# Recognizing a DUF6894 protein with an antibody Fv

A surface that mixes acidic and hydrophobic side chains poses a chemical problem: a partner must cover the nonpolar atoms without depriving nearby carboxylates of water or hydrogen bonds. The DUF6894 domain-containing protein of Rhizobium sp. BG4 presented such a surface, formed by a helix and its neighboring strands and loops. The structures and binding effects described here all came from computation, and none was measured.

Target sequence, possibly one domain of the protein: MRYFFNVKSEAFDEIDKEGSDFPDVAAAHQEAVRSAREMVAELVLNDDRIDGMRYEIADEANEVVATVWFRDVLKLD

Starting antibody Fv: VH: QVQLVQSGAEVKKPGASVKVSCKASGYTSTFYIISWVRQAPGQGLEWMGVIISEGSTNYAQKLQGRVTMTTDTSTSTAYMELRSLRSDDTAVYYCARYEKHSGTVWGQGTTVTVSS VL: DIQMTQSPSSLSASVGDRVTITCRASEDVGALLSWYQQKPGKAPKLLIYAATFLRTGVPSRFSGSGSGTDFTLTISSLQPEDFATYYCQQKRSGGTFGQGTKLEIK

A model of the two together, with the target as the first chain:
Amino acid sequence: MRYFFNVKSEAFDEIDKEGSDFPDVAAAHQEAVRSAREMVAELVLNDDRIDGMRYEIADEANEVVATVWFRDVLKLD
Amino acid sequence: QVQLVQSGAEVKKPGASVKVSCKASGYTSTFYIISWVRQAPGQGLEWMGVIISEGSTNYAQKLQGRVTMTTDTSTSTAYMELRSLRSDDTAVYYCARYEKHSGTVWGQGTTVTVSS
Amino acid sequence: DIQMTQSPSSLSASVGDRVTITCRASEDVGALLSWYQQKPGKAPKLLIYAATFLRTGVPSRFSGSGSGTDFTLTISSLQPEDFATYYCQQKRSGGTFGQGTKLEIK
Repeated sequence: MRYFFNVKSEAFDEIDKEGSDFPDVAAAHQEAVRSAREMVAELVLNDDRIDGMRYEIADEANEVVATVWFRDVLKLD
Repeated sequence: QVQLVQSGAEVKKPGASVKVSCKASGYTSTFYIISWVRQAPGQGLEWMGVIISEGSTNYAQKLQGRVTMTTDTSTSTAYMELRSLRSDDTAVYYCARYEKHSGTVWGQGTTVTVSS
Repeated sequence: DIQMTQSPSSLSASVGDRVTITCRASEDVGALLSWYQQKPGKAPKLLIYAATFLRTGVPSRFSGSGSGTDFTLTISSLQPEDFATYYCQQKRSGGTFGQGTKLEIK
């Protein structure tokens, strides 16, 4: 099934036009967490830049089936 | 596969400006992060700054006032302009682009030589 | 700016050795530290992001550890292709690199 990792924030909204295929939403969520972690590591953070940033994972019906908040992906340390 | 191709080598005199381009191919995302890094001959890496696709920038304090980073999403090209060049700006200038499918990809580097 | 100090500045090691390179930040950078490999005449290559996460495609003999101010890159069994210069970079405030560690294979 194809899932779309849209980047959302209060300032902008970036639609994933290509999407990627995953067996289920759990697999898509795991990849979104990995991808968000790498992106946060590349953003050269200021304290408030990422607070509202997230992936919204959409299915082919354009329904949001999961959300990954960027502020949460590095808290495991 | 994604690629970054930078503009060619430049030779400049002190006081001039240089504008290096970094063109992406193979990308589909309109959200991306561009970092600029330089390396003087025989020296380590020096971070110059970062720009996100929406135009927000964060520049190294040493370069504040002399550097401008921009993007043109319609041509998939990022630019770094360094003004008031000095001989110690002689370096290889790299762009690096983060994209969620490919991770971080580096350009090939652009040699800028500043000589009197 | 946050200062990054790498140790050692250079080292020589044999194939099969375990190699450890350290990086110290002048202030707390959390987990926001990356490690890069650079070979002569080439652009840097990202190995480790967010202190401990191995980039896809990087061999598993590379690992990163640490948080806050003290960070370590480890190569568990050195290979001939691992001779290079290694850099850390903090991404908490600005993007300061360490001065580099040159690894030479005996």

Numbering runs sequentially along each chain, without an antibody numbering scheme. Binder residues carry HC or LC for the heavy or light chain, and unprefixed residues belong to the target. Each variant was made from and compared with the best design so far, called the working design.

## 1. CDR-H1 and CDR-L3

HC F31R/LC R92S was predicted to diminish binding. In the starting design, HC F31 lay against V7, F12, E14, M39 and M53, a largely hydrophobic patch, while LC R92 formed a salt bridge with D47. The variant could not be placed reliably, so its contacts were unknown. Introducing charge at the patch and removing the ion pair were both plausible costs.

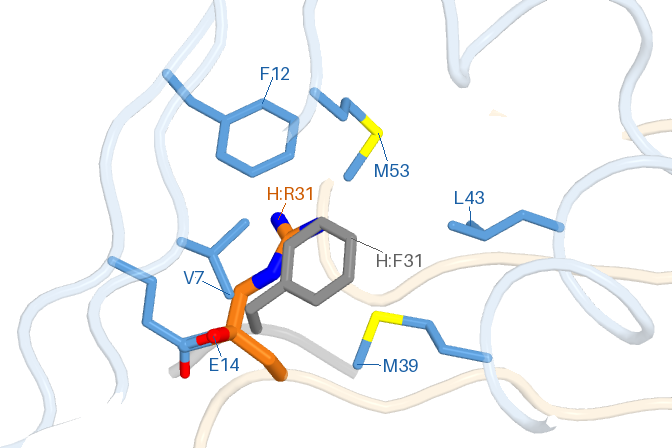
HC F31R near target V7, F12, E14, M39 and M53, with the old side chain gray, the new one orange and target residues blue. Each close-up shows one of several predicted models, with close polar atoms joined by dashes; the text goes by what most predictions agree on, which may be fewer bonds.

## 2. CDR-H1 and CDR-L3

With HC F31D/LC G95N, the modelled interaction got weaker. Again no dependable binding geometry emerged. Aspartate offered little nonpolar surface to replace the ring of HC F31 and might have been repelled by E14. LC G95 had only grazed V44, and the effect of enlarging it could not be separated.

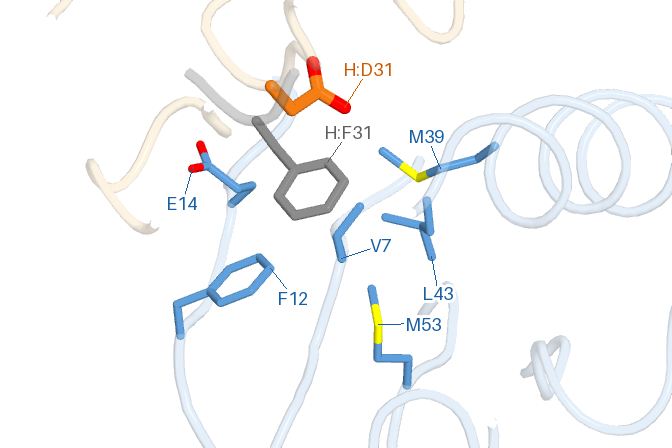
HC F31D with target V7, F12, E14, M39, L43 and M53.

## 3. CDR-H3

HC Y98F/K100F was predicted to boost binding. HC F98 kept the tyrosine's packing against E38, M39 and E42 but gave up its hydrogen bond to the S35 backbone. HC K100 had rested against D16 and Y55, whereas HC F100 reached F5 and Y55 on the strands and E31 and S35 on the helix. An aromatic ring probably suited this space between helix and sheet better than a flexible cation.

Nearby, HC H101 gained packing and a hydrogen bond with D16, and HC T30 bonded to the I15 backbone. Both replacements entered the working design.

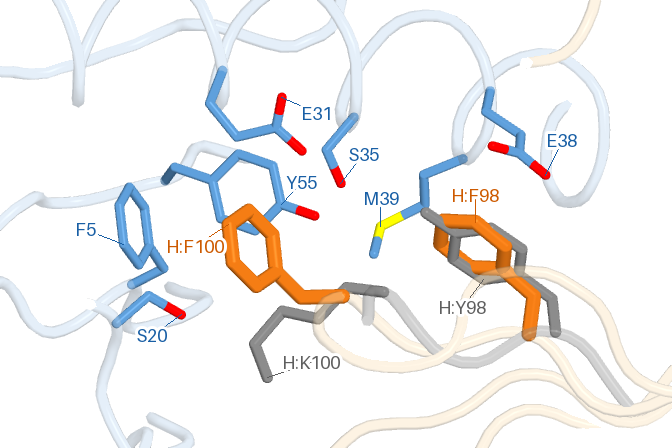
HC Y98F/K100F with target F5, E31, S35, E38, M39 and Y55.

## 4. CDR-H2 and CDR-L3

The modelled interaction got weaker with HC N58F/LC G95M. HC N58 had brushed L45, and phenylalanine merely brushed N46 instead. LC G95 had no persistent contact, and methionine only skimmed E42 and V44. The larger side chains apparently added hydrophobic bulk without finding a snug fit.

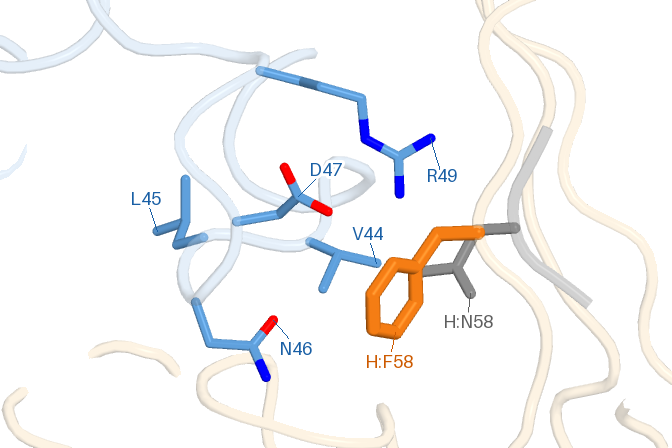
HC N58F beside target V44, L45, N46, D47 and R49.

## 5. CDR-H1 and CDR-L3

HC F31R/LC G94S lowered predicted binding. Of the patch covered by HC F31, arginine retained only F12. LC S94 made glancing contact with L45, where glycine had made no lasting contact.

HC S29 and the HC T30 backbone gained hydrogen bonds to E14, but the bonds from HC T30 to I15 and from HC H101 to D16 disappeared, as did HC E54 packing on F12. The new polar contacts seemed poor compensation for uncovering the patch.

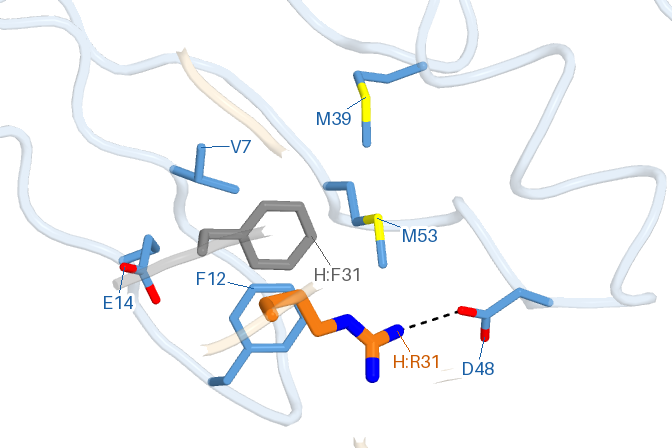
HC F31R with target V7, F12, E14, M39 and M53.

## 6. CDR-H1

HC F31W/S35T was also predicted to diminish binding. Tryptophan kept F12, E14 and M39 and reached L43, but lost V7 and M53. HC T35, like the serine before it, made only marginal contact with E42.

HC F100 exchanged F5 for V7 and M39, HC E54 left F12, and HC T30 traded its bond to I15 for one to E14. This rearrangement suggested that the larger indole fitted the patch less well, despite being aromatic.

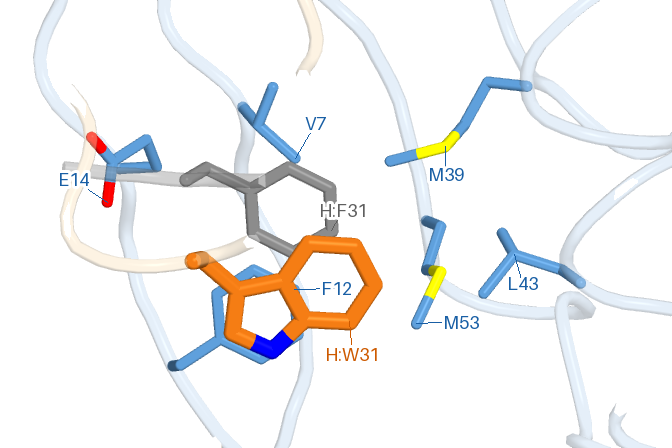
HC F31W with target V7, F12, M39, L43 and M53.

## 7. CDR-H1

With HC F31M/I33N, the modelled interaction got much weaker. The variant had no trustworthy docked position. Methionine replaced the rigid ring of HC F31 with a flexible chain, while asparagine put a polar amide where HC I33 had packed against L43. Disturbing neighboring hydrophobic contacts together may have explained the size of the loss.

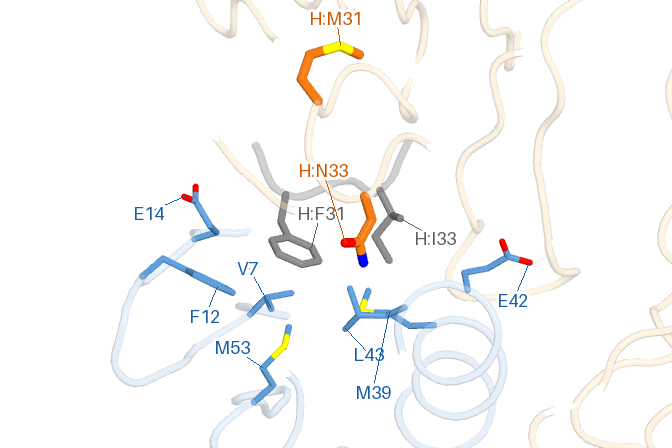
HC F31M/I33N, overlaid on the earlier design's pose, with target V7, F12, M39, E42, L43 and M53.

## 8. CDR-H1 and CDR-L3

Predicted binding declined with HC I33T/LC R92W. The smaller, more polar threonine lay against E42 instead of L43. LC W92 packed against V44 but could not reproduce arginine's salt bridge with D47, and HC T30 lost its bond to I15. Either replacement could have been responsible, since each gave up a chemically well-matched partner.

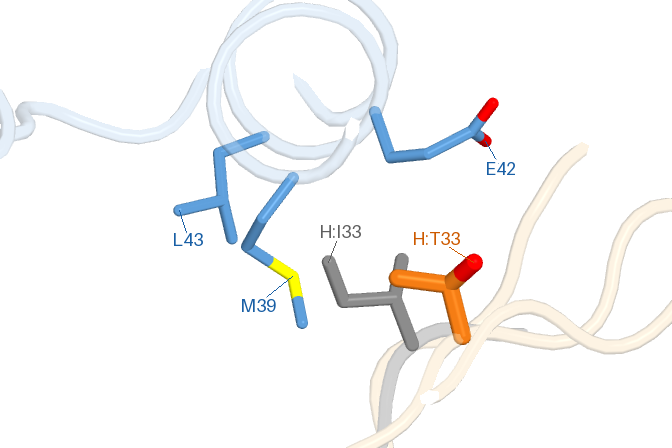
HC I33T beside target M39, E42 and L43.

## 9. CDR-H2 and CDR-H3

HC S56N/F98Y made the modelled interaction weaker. HC S56 had only grazed R49, whereas asparagine formed hydrogen bonds with N46 and D48. The restored HC Y98 bonded to the backbone and side chain of S35 and kept E38 and M39, but lost packing on E42.

HC T30 also lost its bond to I15, and HC H101 its packing on D16. Additional hydrogen bonds need not help, because polar groups must first shed water to form them.

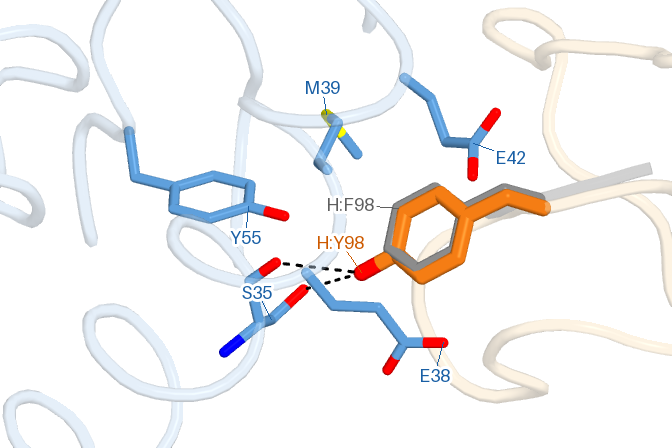
HC F98Y with target S35, E38, M39, E42 and Y55.

## 10. CDR-H3 and CDR-L2

HC F98Y/LC R55E left predicted binding essentially unchanged, and the working design was retained. Tyrosine again bonded to S35, this time preserving all of phenylalanine's packing. LC E55 replaced a salt bridge to E38 with a nearby like charge, and LC K91 lost a hydrogen bond to the A41 backbone.

The hydroxyl may have offset the charge reversal, or both effects may have been small. Either reading hinted that tyrosine was tolerated, and that HC K100F had mattered more than HC Y98F in variant 3.

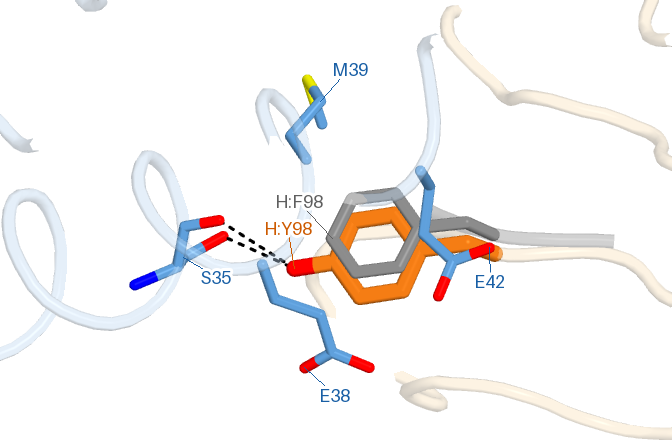
HC F98Y against target S35, E38, M39 and E42.

## 11. CDR-H2 and CDR-L3

HC N58Y/LC G95N was predicted to diminish binding. Tyrosine exchanged asparagine's slight contact with L45 for packing against V44 and R49 and a hydrogen bond to R49. LC N95 just reached V44, where glycine had no stable contact.

These apparent gains did not explain the outcome. Every replacement of LC G95 accompanied a predicted loss, so the loop may have needed glycine's flexibility, although none was tested alone.

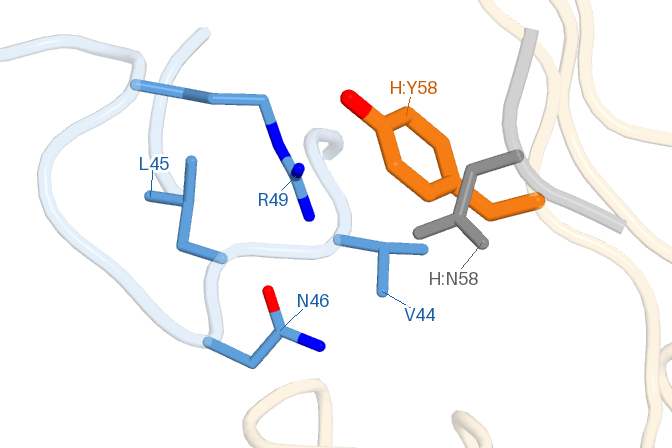
HC N58Y with target V44, L45, N46 and R49.

## 12. CDR-H1 and CDR-H3

The modelled interaction got weaker when HC F31L/F100Q was introduced. Leucine covered most of the HC F31 patch but missed M53. HC Q100 kept Y55 and bonded to D16 and the F5 backbone, while surrendering the ring's packing on F5, E31 and S35.

HC V50 and HC I52 gained contact with N46, but the bonds from HC T30 to I15 and from LC K91 to A41 were lost. Reduced nonpolar coverage was a likely cost.

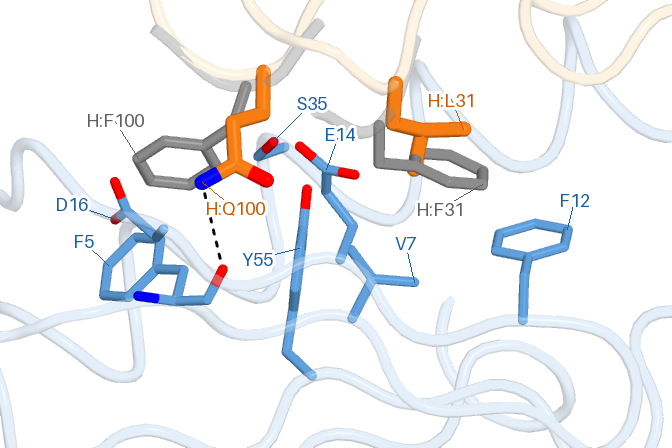
HC F31L/F100Q with target F5, V7, F12, D16, S35 and Y55.

## 13. CDR-H3 and CDR-L3

HC F100R/LC R92S reduced predicted binding. HC R100 retained F5, S35 and Y55, lost E31, and added a salt bridge with D16 and a hydrogen bond to S20. Its neighbor HC H101 no longer packed against D16 or G19, so arginine may have gained its contacts at histidine's expense. LC S92 gave up the D47 salt bridge and found no lasting partner, another possible cause.

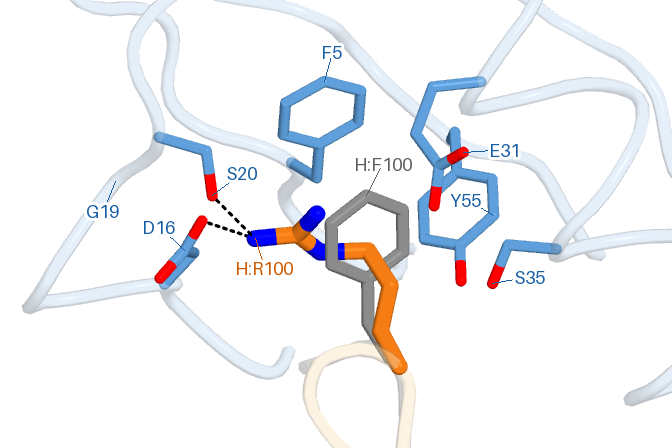
HC F100R with target F5, D16, G19, S20, S35 and Y55.

## 14. CDR-H1 and CDR-L1

With HC T28G/LC G30W, the modelled interaction got stronger. HC T28 had only brushed E18, and glycine made no regular contact. LC G30 had likewise lacked a partner, but tryptophan packed against L76 and D77 at the C-terminal end of the target sequence.

HC S35 gained a hydrogen bond to E42, and HC V50 and HC I52 packed against N46, while LC K91 lost its bond to A41. The indole's coverage of an exposed leucine was the likeliest benefit, though it was not isolated. Both replacements joined the working design.

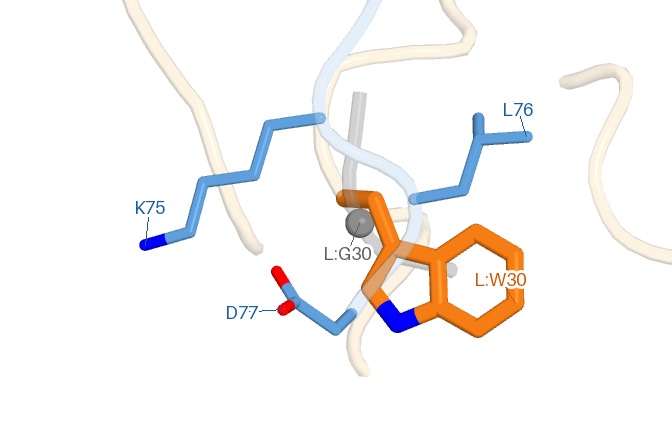
LC G30W beside target K75, L76 and D77.

## 15. CDR-H1 and CDR-L2

HC Y27N/LC F53M was predicted to diminish binding sharply. HC Y27 had packed against E18 and LC F53 against R37, but their replacements scarcely reached those residues. The rings had probably offered broad faces on which these long, charged side chains could rest.

Framework residue LC Y49 gained a hydrogen bond to R34. However, HC S35 and HC S56 lost their bonds to E42 and N46, and framework residue HC W47 left L45, suggesting a wider loosening.

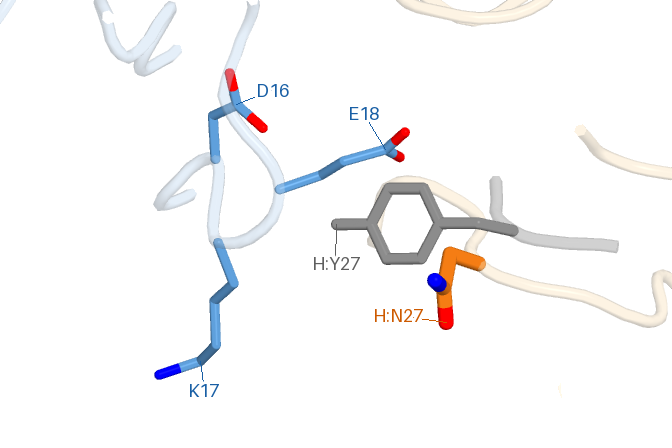
HC Y27N beside target D16, K17 and E18.

## What the target asked of a binder

The best design was variant 14, which carried HC T28G/Y98F/K100F and LC G30W. It was predicted to bind far better than the starting Fv, with moderate confidence in the modelled interface.

Final design: VH: QVQLVQSGAEVKKPGASVKVSCKASGYGSTFYIISWVRQAPGQGLEWMGVIISEGSTNYAQKLQGRVTMTTDTSTSTAYMELRSLRSDDTAVYYCARFEFHSGTVWGQGTTVTVSS VL: DIQMTQSPSSLSASVGDRVTITCRASEDVWALLSWYQQKPGKAPKLLIYAATFLRTGVPSRFSGSGSGTDFTLTISSLQPEDFATYYCQQKRSGGTFGQGTKLEIK

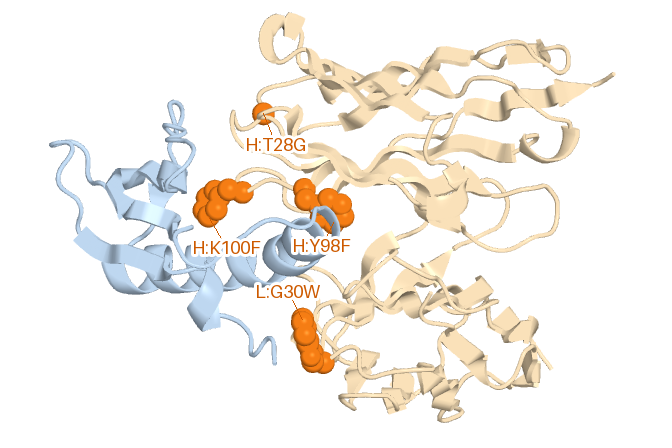
The final complex, with the target pale blue, the binder pale orange and side chains that differ from the start shown as orange spheres.

Because replacements always came in pairs, preferences at single positions remained inferences. The predictions favored phenylalanine at HC 31 for the patch around V7, F12, M39 and M53, phenylalanine at HC 100 between helix and sheet, and hydrophobic HC I33 against L43. They also favored rings at the margins: LC W30 on L76, HC Y27 on E18 and LC F53 on R37. HC 98 appeared to accept phenylalanine or tyrosine.

Polar contacts complemented this packing, with LC K91 paired with E42, HC H101 bonded to D16 and S20, and HC T30 bonded to E14 and I15. LC R55 paired with E38, although its charge seemed negotiable. Retaining LC R92 was favored, even though its D47 salt bridge was not evident in the final model.

The predictions disfavored charged, smaller or larger substitutes for HC F31, polar residues at HC 33 and HC 100, aromatic rings at HC 58, and replacing LC G94 or LC G95. Overall, they favored well-fitted aromatic surfaces and did not reward trading that packing for extra hydrogen bonds or charge.